The starting design is an antibody Fv that sits against a helical face of the plant peptide snakin-2 (isoform X2, from Pentapetalae), with its heavy chain (HC) reaching onto nearby loops and its light chain (LC) lying along the helices.

Target sequence: MWQGATSVNTYPPTKIDCGKACAARCVLSKRPNLCNRACGTCCGRCNCVPPGTSGNYESCDCYAQMTTRGNQKKCP

Starting design: VH: EVQLVESGGGLVQPGGSLRLSCAASGFTLDDYEMHWVRQAPGKGLEWVAYIWDDGTLTSYADSVKGRFTISADTSKNTAYLQMNSLRAEDTAVYYCARILWDGYDDIQTDYWGQGTLVTVSS VL: DIQMTQSPSSLSASVGDRVTITCRASQSVLSLLAWYQQKPGKAPKLLIYSASSLESGVPSRFSGSGSGTDFTLTISSLQPEDFATYYCQQEFSAPYTFGQGTKVEIK

Predicted complex (target, then binder):
Amino acid sequence: MWQGATSVNTYPPTKIDCGKACAARCVLSKRPNLCNRACGTCCGRCNCVPPGTSGNYESCDCYAQMTTRGNQKKCP
Amino acid sequence: EVQLVESGGGLVQPGGSLRLSCAASGFTLDDYEMHWVRQAPGKGLEWVAYIWDDGTLTSYADSVKGRFTISADTSKNTAYLQMNSLRAEDTAVYYCARILWDGYDDIQTDYWGQGTLVTVSS
Amino acid sequence: DIQMTQSPSSLSASVGDRVTITCRASQSVLSLLAWYQQKPGKAPKLLIYSASSLESGVPSRFSGSGSGTDFTLTISSLQPEDFATYYCQQEFSAPYTFGQGTKVEIK
């Protein structure tokens, strides 16, 4: 992904809108507040959220690697 | 009945250390967060840290990062806050709070302790 | 980090008054916003979670509204026990920051 490439300009990567990204990610959740809370913390740390309502974790390694002690994914 | 009891506060010199404890009683639940929130005398609430109940996911306010460590013993329903390199601005009442998320109804329930005073002064 | 700004910092009101306190987030927190009441010498007490959901045992004169960045706590008819300091807290993304508080005092 372009985020791993050296940029020719001095500006930092664009900060994504975590509210919008998490709302989209969690739209099918039976527990939307729990989903959005977990997503919000993950998005804040990683500045990315995988596309779609599930899967696609390869687009955001930081998000994919956040797990609980039982090796369950923290990030929806 | 759910209760949270903080302990470990006291007077300490700058640069010193204290370990706070937050013991919960009256329930056994699988999904909960333990938080520390502090309040300096005459000031507002400041969130300090949280730990997920499994012990592997933590977060800290920038003001304490690198100096404070939150931990938990989930078998005892107890959270700890190890405070190192203490500064005068760490003087506060420290509250613990446990947040319970009901997975079926997306309902939040908070429990707060009564607080323990930490005074950092020469 | 998401900054939370409350308005006003303090207000004076009489029993029976309608009181409105606002909270603004520096970025969207969706509806993940809690309101707390705190009286001197006591731990904070949760009033409202998820912007508008009333905690069990909290009187119906308290209500919350808003989403995204702008939130309001309303007390429809102020009672003597409601003189306290009120805090908002975003619950979307750690660090879960508080507003600076609003002190509600007797006029």

All structures and changes in binding described here are computed, not measured. Numbering is sequential along each chain, and binder residues are marked HC or LC.

Target Arg37 lies at the centre, forming a salt bridge with HC Glu33 and surrounded by HC Trp101, LC Leu32 and LC Tyr96. LC Phe92 rests on target Cys18, Gly19, Cys22, Asn36 and Gly40, while CDR-H2 meets target Thr68, Arg69 and Lys74. Each step modifies the baseline, the best design so far, and is compared with it.

Step 1. What does HC Asp106→Tyr + LC Leu32→Tyr + LC Phe92→Tyr do?

Prediction: Computed binding goes down sharply. All three original residues touch the target, with HC Asp106 hydrogen-bonding to the backbone of target Asn33. The variant cannot be placed reliably. The tyrosines may crowd the interface, but none can be singled out.

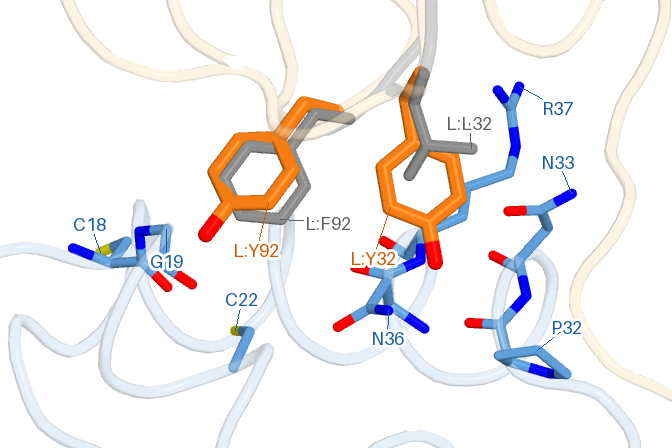
LC Phe92→Tyr + LC Leu32→Tyr laid onto the baseline pose, with old side chains gray, new ones orange and target residues, including Cys22, Asn33 and Asn36, blue. Throughout, dashed lines are the polar contacts of just the one model drawn; the description keeps to bonds found in a majority of the models.

Step 2. How does LC Leu30→Phe fare?

Prediction: It ranks far worse. The ring keeps leucine's contacts with target Gly19 and Asn36 and adds Ala23, but LC Ser93 and LC Ala94 lose their hydrogen bonds to target Gly40 and Thr41. The extra bulk probably displaces CDR-L3.

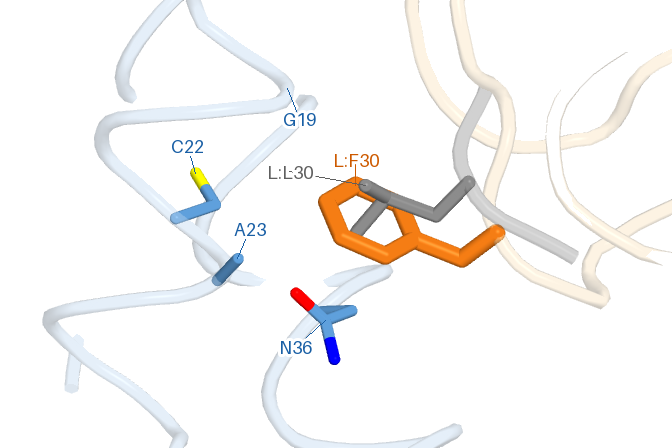
LC Leu30→Phe beside target Gly19, Ala23 and Asn36.

Step 3. What follows from HC Glu33→Gln?

Prediction: The substitution is predicted to be very damaging. Glutamine keeps the shape but lacks the charge for the salt bridge to target Arg37. No dependable pose emerges, suggesting that this pairing anchors the complex.

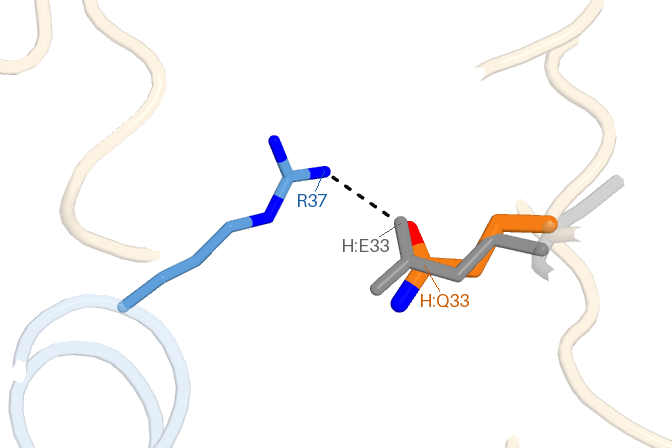
HC Glu33→Gln beside target Arg37.

Step 4. What about HC Leu29→Ile + HC Trp52→Asp + LC Tyr96→Phe?

Prediction: Computed binding goes up, and this becomes the baseline. HC position 52 trades packing against target Thr68 for a salt bridge to target Lys74, which also gains bonds from HC Asp54 and HC Thr56. LC Phe96 stays against target Arg37 but loses the hydrogen bond to Thr41, and HC position 29 makes no lasting contact either way. The acidic cluster plausibly helps, though it is not tested alone.

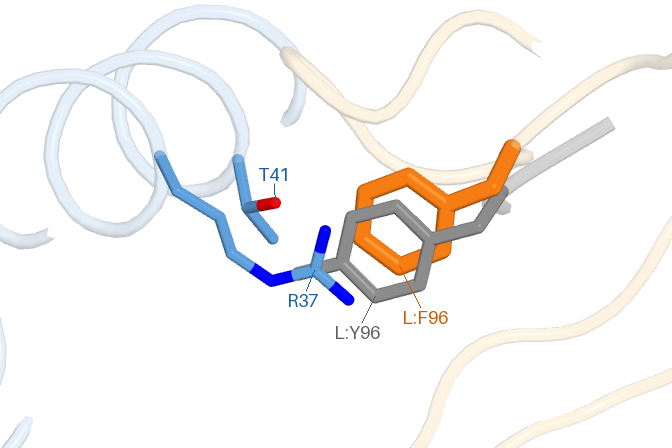
LC Tyr96→Phe beside target Arg37 and Thr41.

Step 5. What is the effect of HC Asp30→Gly + HC Leu57→Glu + LC Leu32→Phe?

Prediction: The set is predicted to weaken binding greatly. In the baseline, HC Leu57 lies against target Arg45 and Lys74, LC Leu32 fits against target Asn33, Asn36 and Arg37, and HC Asp30 has no stable contact. Losing either leucine could matter, but without a trustworthy pose the cause stays open.

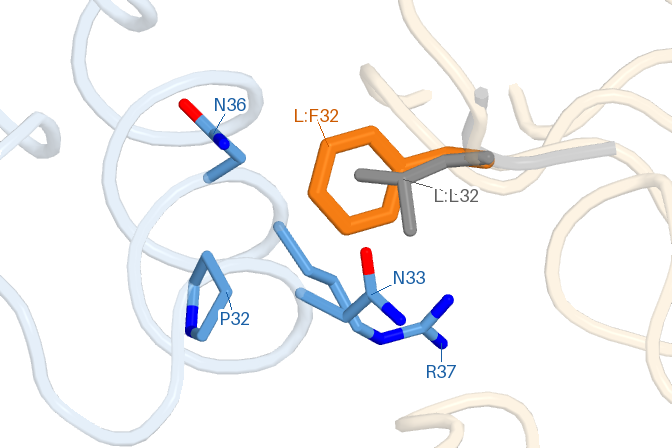
LC Leu32→Phe laid onto the baseline pose near target Asn33, Asn36 and Arg37.

Step 6. Does HC Tyr104→Glu change anything?

Prediction: It ranks better and is carried forward. Both side chains only graze target Arg31, while elsewhere HC Asp53 gains a salt bridge to target Lys74. Local contacts do not explain the gain, although negative charge may suit this basic surface.

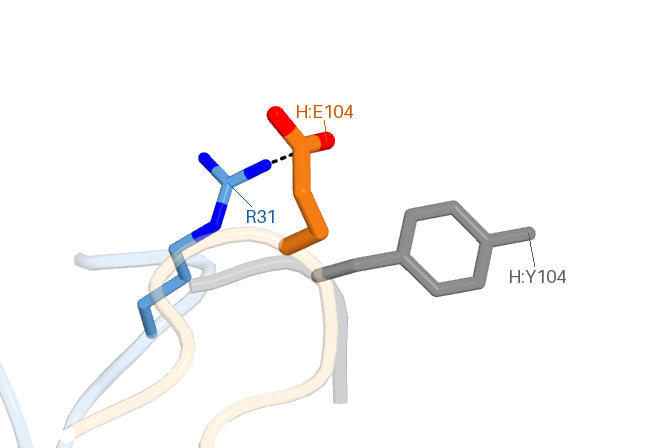
HC Tyr104→Glu beside target Arg31.

Step 7. How does HC Asp52→Trp + HC Glu104→Asp + LC Phe96→Tyr compare?

Prediction: Computed binding goes down. HC Asp104 forms a salt bridge with target Arg31, and LC Tyr96 regains its hydrogen bond to target Thr41. However, HC Trp52 merely leans on target Lys74, whose salt bridges to HC positions 52 and 54 disappear. That loss seems to outweigh the gains.

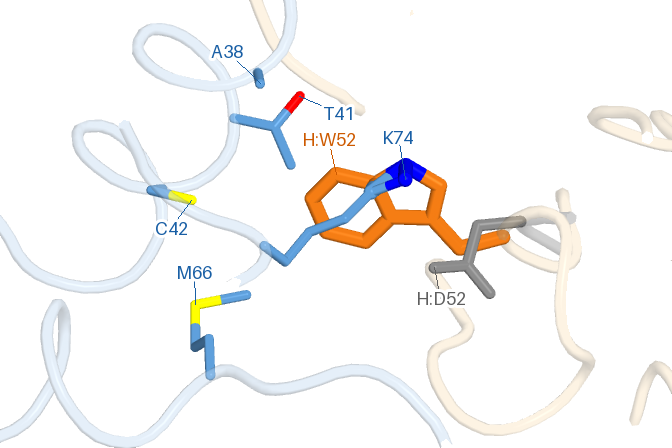
HC Asp52→Trp near target Thr41, Met66 and Lys74.

Step 8. What happens with HC Gly103→Asn + LC Leu32→Val + LC Ala94→Ile?

Prediction: This variant ranks worse. HC Asn103 adds contact with target Leu34, but the shorter LC Val32 no longer reaches target Asn33, and LC Ile94 loses the backbone hydrogen bond to target Thr41. Bonds to target Arg45 rearrange, and one each to Arg37 and Lys74 is lost. A poorer LC fit is one possible cause.

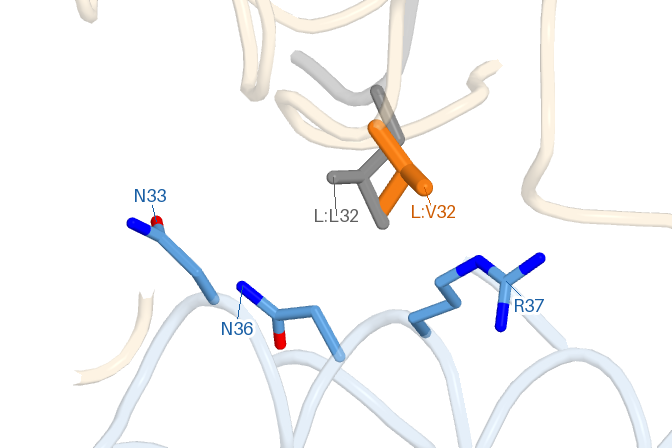
LC Leu32→Val beside target Asn33, Asn36 and Arg37.

Step 9. Where does LC Gln27→Tyr + LC Phe92→Asn + LC Ala94→Leu lead?

Prediction: Together they are predicted to be severely damaging, and the model settles on no reliable pose. LC Gln27 only brushes target Lys15, so likelier causes are removing the ring from the helices or adding bulk where LC Ala94 bonds to target Thr41.

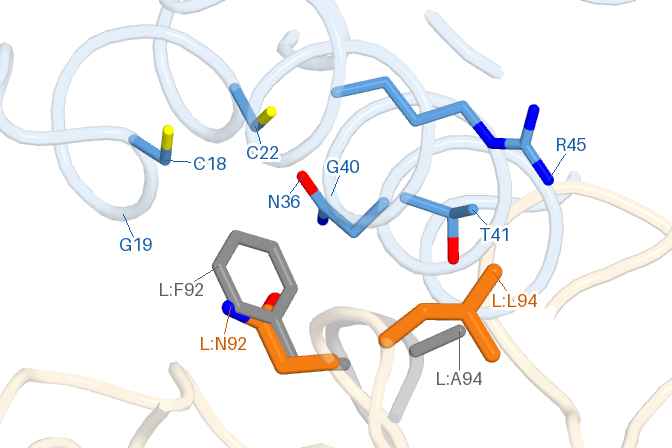
LC Phe92→Asn + LC Ala94→Leu laid onto the baseline pose near target Cys22, Gly40 and Thr41.

Step 10. What comes of HC Tyr50→Met + HC Gly103→Gln + LC Gln27→Thr?

Prediction: The set is predicted to be tolerated, with no gain, so the baseline stays. HC Tyr50 and LC Gln27 have only glancing contacts to lose, with target Thr41 and Lys15 respectively. HC Gln103 keeps the hydrogen bond to target Arg31, which uses the binder's backbone.

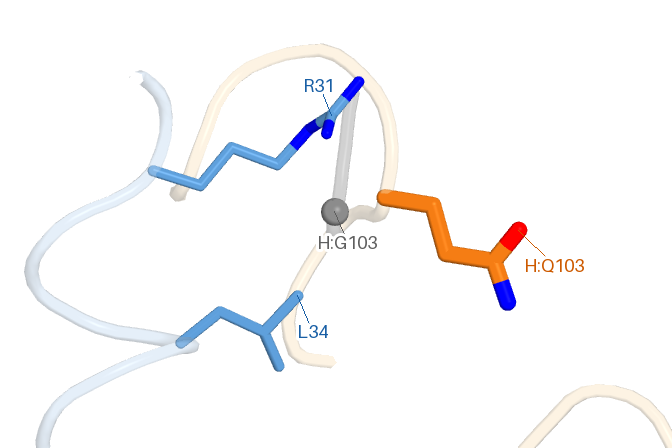
HC Gly103→Gln beside target Arg31 and Leu34.

Step 11. What does HC Glu33→Arg do?

Prediction: Computed binding goes down steeply, and the pose becomes uncertain. A positive side chain replaces the acidic partner of target Arg37, presumably turning attraction into repulsion. As in step 3, the negative charge appears to be needed.

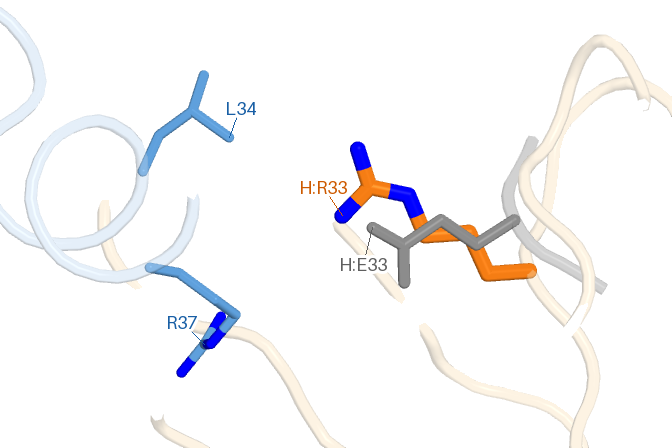
HC Glu33→Arg near target Leu34 and Arg37.

Step 12. How does LC Phe92→Leu fare?

Prediction: It is predicted to weaken binding substantially. Leucine still touches target Cys18 and Gly40 but loses Gly19, Cys22 and Asn36, and CDR-L3 hydrogen bonds to target Gly40 and Thr41 vanish. Being hydrophobic seems insufficient on a glycine-lined patch that a broad ring can cover.

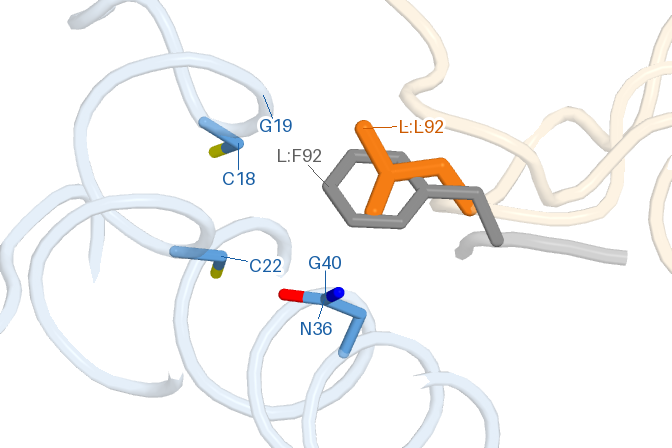
LC Phe92→Leu against target Cys18, Gly19, Cys22, Asn36 and Gly40.

Step 13. What about HC Gly103→Arg + LC Leu30→Val + LC Phe96→Tyr?

Prediction: Computed binding is essentially unchanged, and the baseline holds. HC Arg103 keeps the backbone bond to target Arg31, LC Val30 loses target Ala23, and LC Tyr96 bonds to target Thr41 while LC Phe92 ceases to. Gains and losses may cancel.

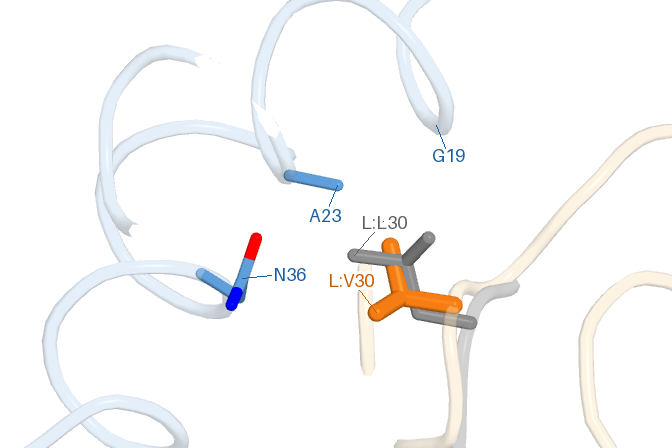
LC Leu30→Val beside target Gly19, Ala23 and Asn36.

Step 14. What results from HC Gly103→Lys + HC Ile107→Arg + HC Gln108→Leu?

Prediction: The combination is predicted to be advantageous and becomes the baseline. HC Lys103 retains the backbone bond to target Arg31 and adds packing against Leu34, while HC positions 107 and 108 make no persistent contact before or after. LC Glu91 gains a salt bridge to target Arg37, and HC Asp53 loses its own to target Lys74. The new packing and bridge may contribute, but no single substitution can be credited.

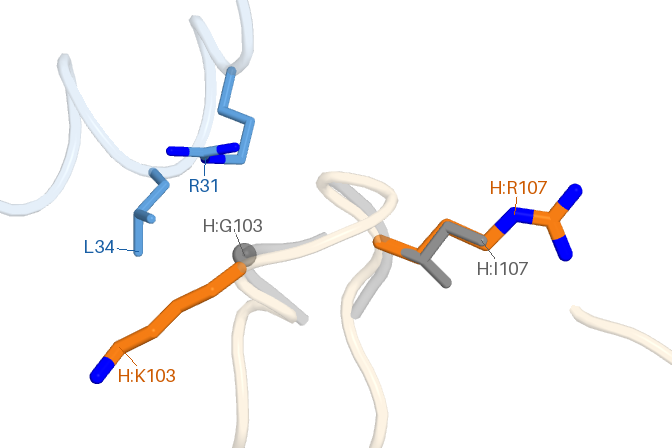
HC Gly103→Lys + HC Ile107→Arg with target Arg31 and Leu34.

Step 15. What does LC Phe92→Leu do on this baseline?

Prediction: It again ranks far worse. Its contacts shrink to target Cys18 and Gly40, neighbouring hydrogen bonds break, and LC Glu91 loses its salt bridge to target Arg37. The ring appears to help seat the whole loop.

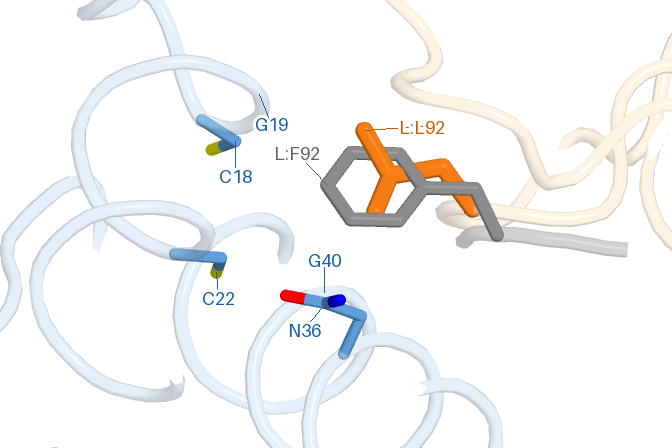
LC Phe92→Leu among target Cys18, Gly19, Cys22, Asn36 and Gly40.

The best design comes from step 14 and ranks far better than the start. It carries HC Leu29→Ile + HC Trp52→Asp + HC Gly103→Lys + HC Tyr104→Glu + HC Ile107→Arg + HC Gln108→Leu + LC Tyr96→Phe.

Final design: VH: EVQLVESGGGLVQPGGSLRLSCAASGFTIDDYEMHWVRQAPGKGLEWVAYIDDDGTLTSYADSVKGRFTISADTSKNTAYLQMNSLRAEDTAVYYCARILWDKEDDRLTDYWGQGTLVTVSS VL: DIQMTQSPSSLSASVGDRVTITCRASQSVLSLLAWYQQKPGKAPKLLIYSASSLESGVPSRFSGSGSGTDFTLTISSLQPEDFATYYCQQEFSAPFTFGQGTKVEIK

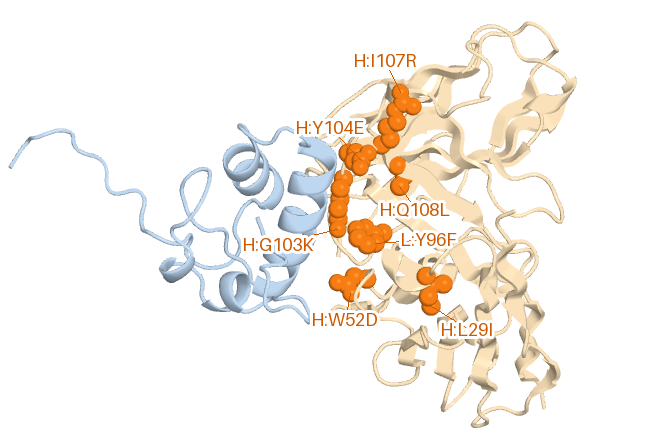
The whole final complex, with the target pale blue, the binder pale orange and side chains that differ from the start as orange spheres.

Against this target, the predictions most clearly favor an acid at HC 33 facing target Arg37 and phenylalanine at LC 92 spanning the helices. They also favor glutamate over tyrosine at HC 104 and, on evidence from combined substitutions, aspartates at HC 52 and 54 around target Lys74. HC 103 bonds through its backbone and accepts long side chains, while LC 96 accommodates phenylalanine or tyrosine. LC 30 does best with a modest aliphatic residue, and leucine at LC 32 and alanine at LC 94 look worth keeping, although neither is varied alone. The changes to avoid for predicted binding are neutralizing or reversing the charge at HC 33, removing the ring at LC 92 and adding one at LC 30.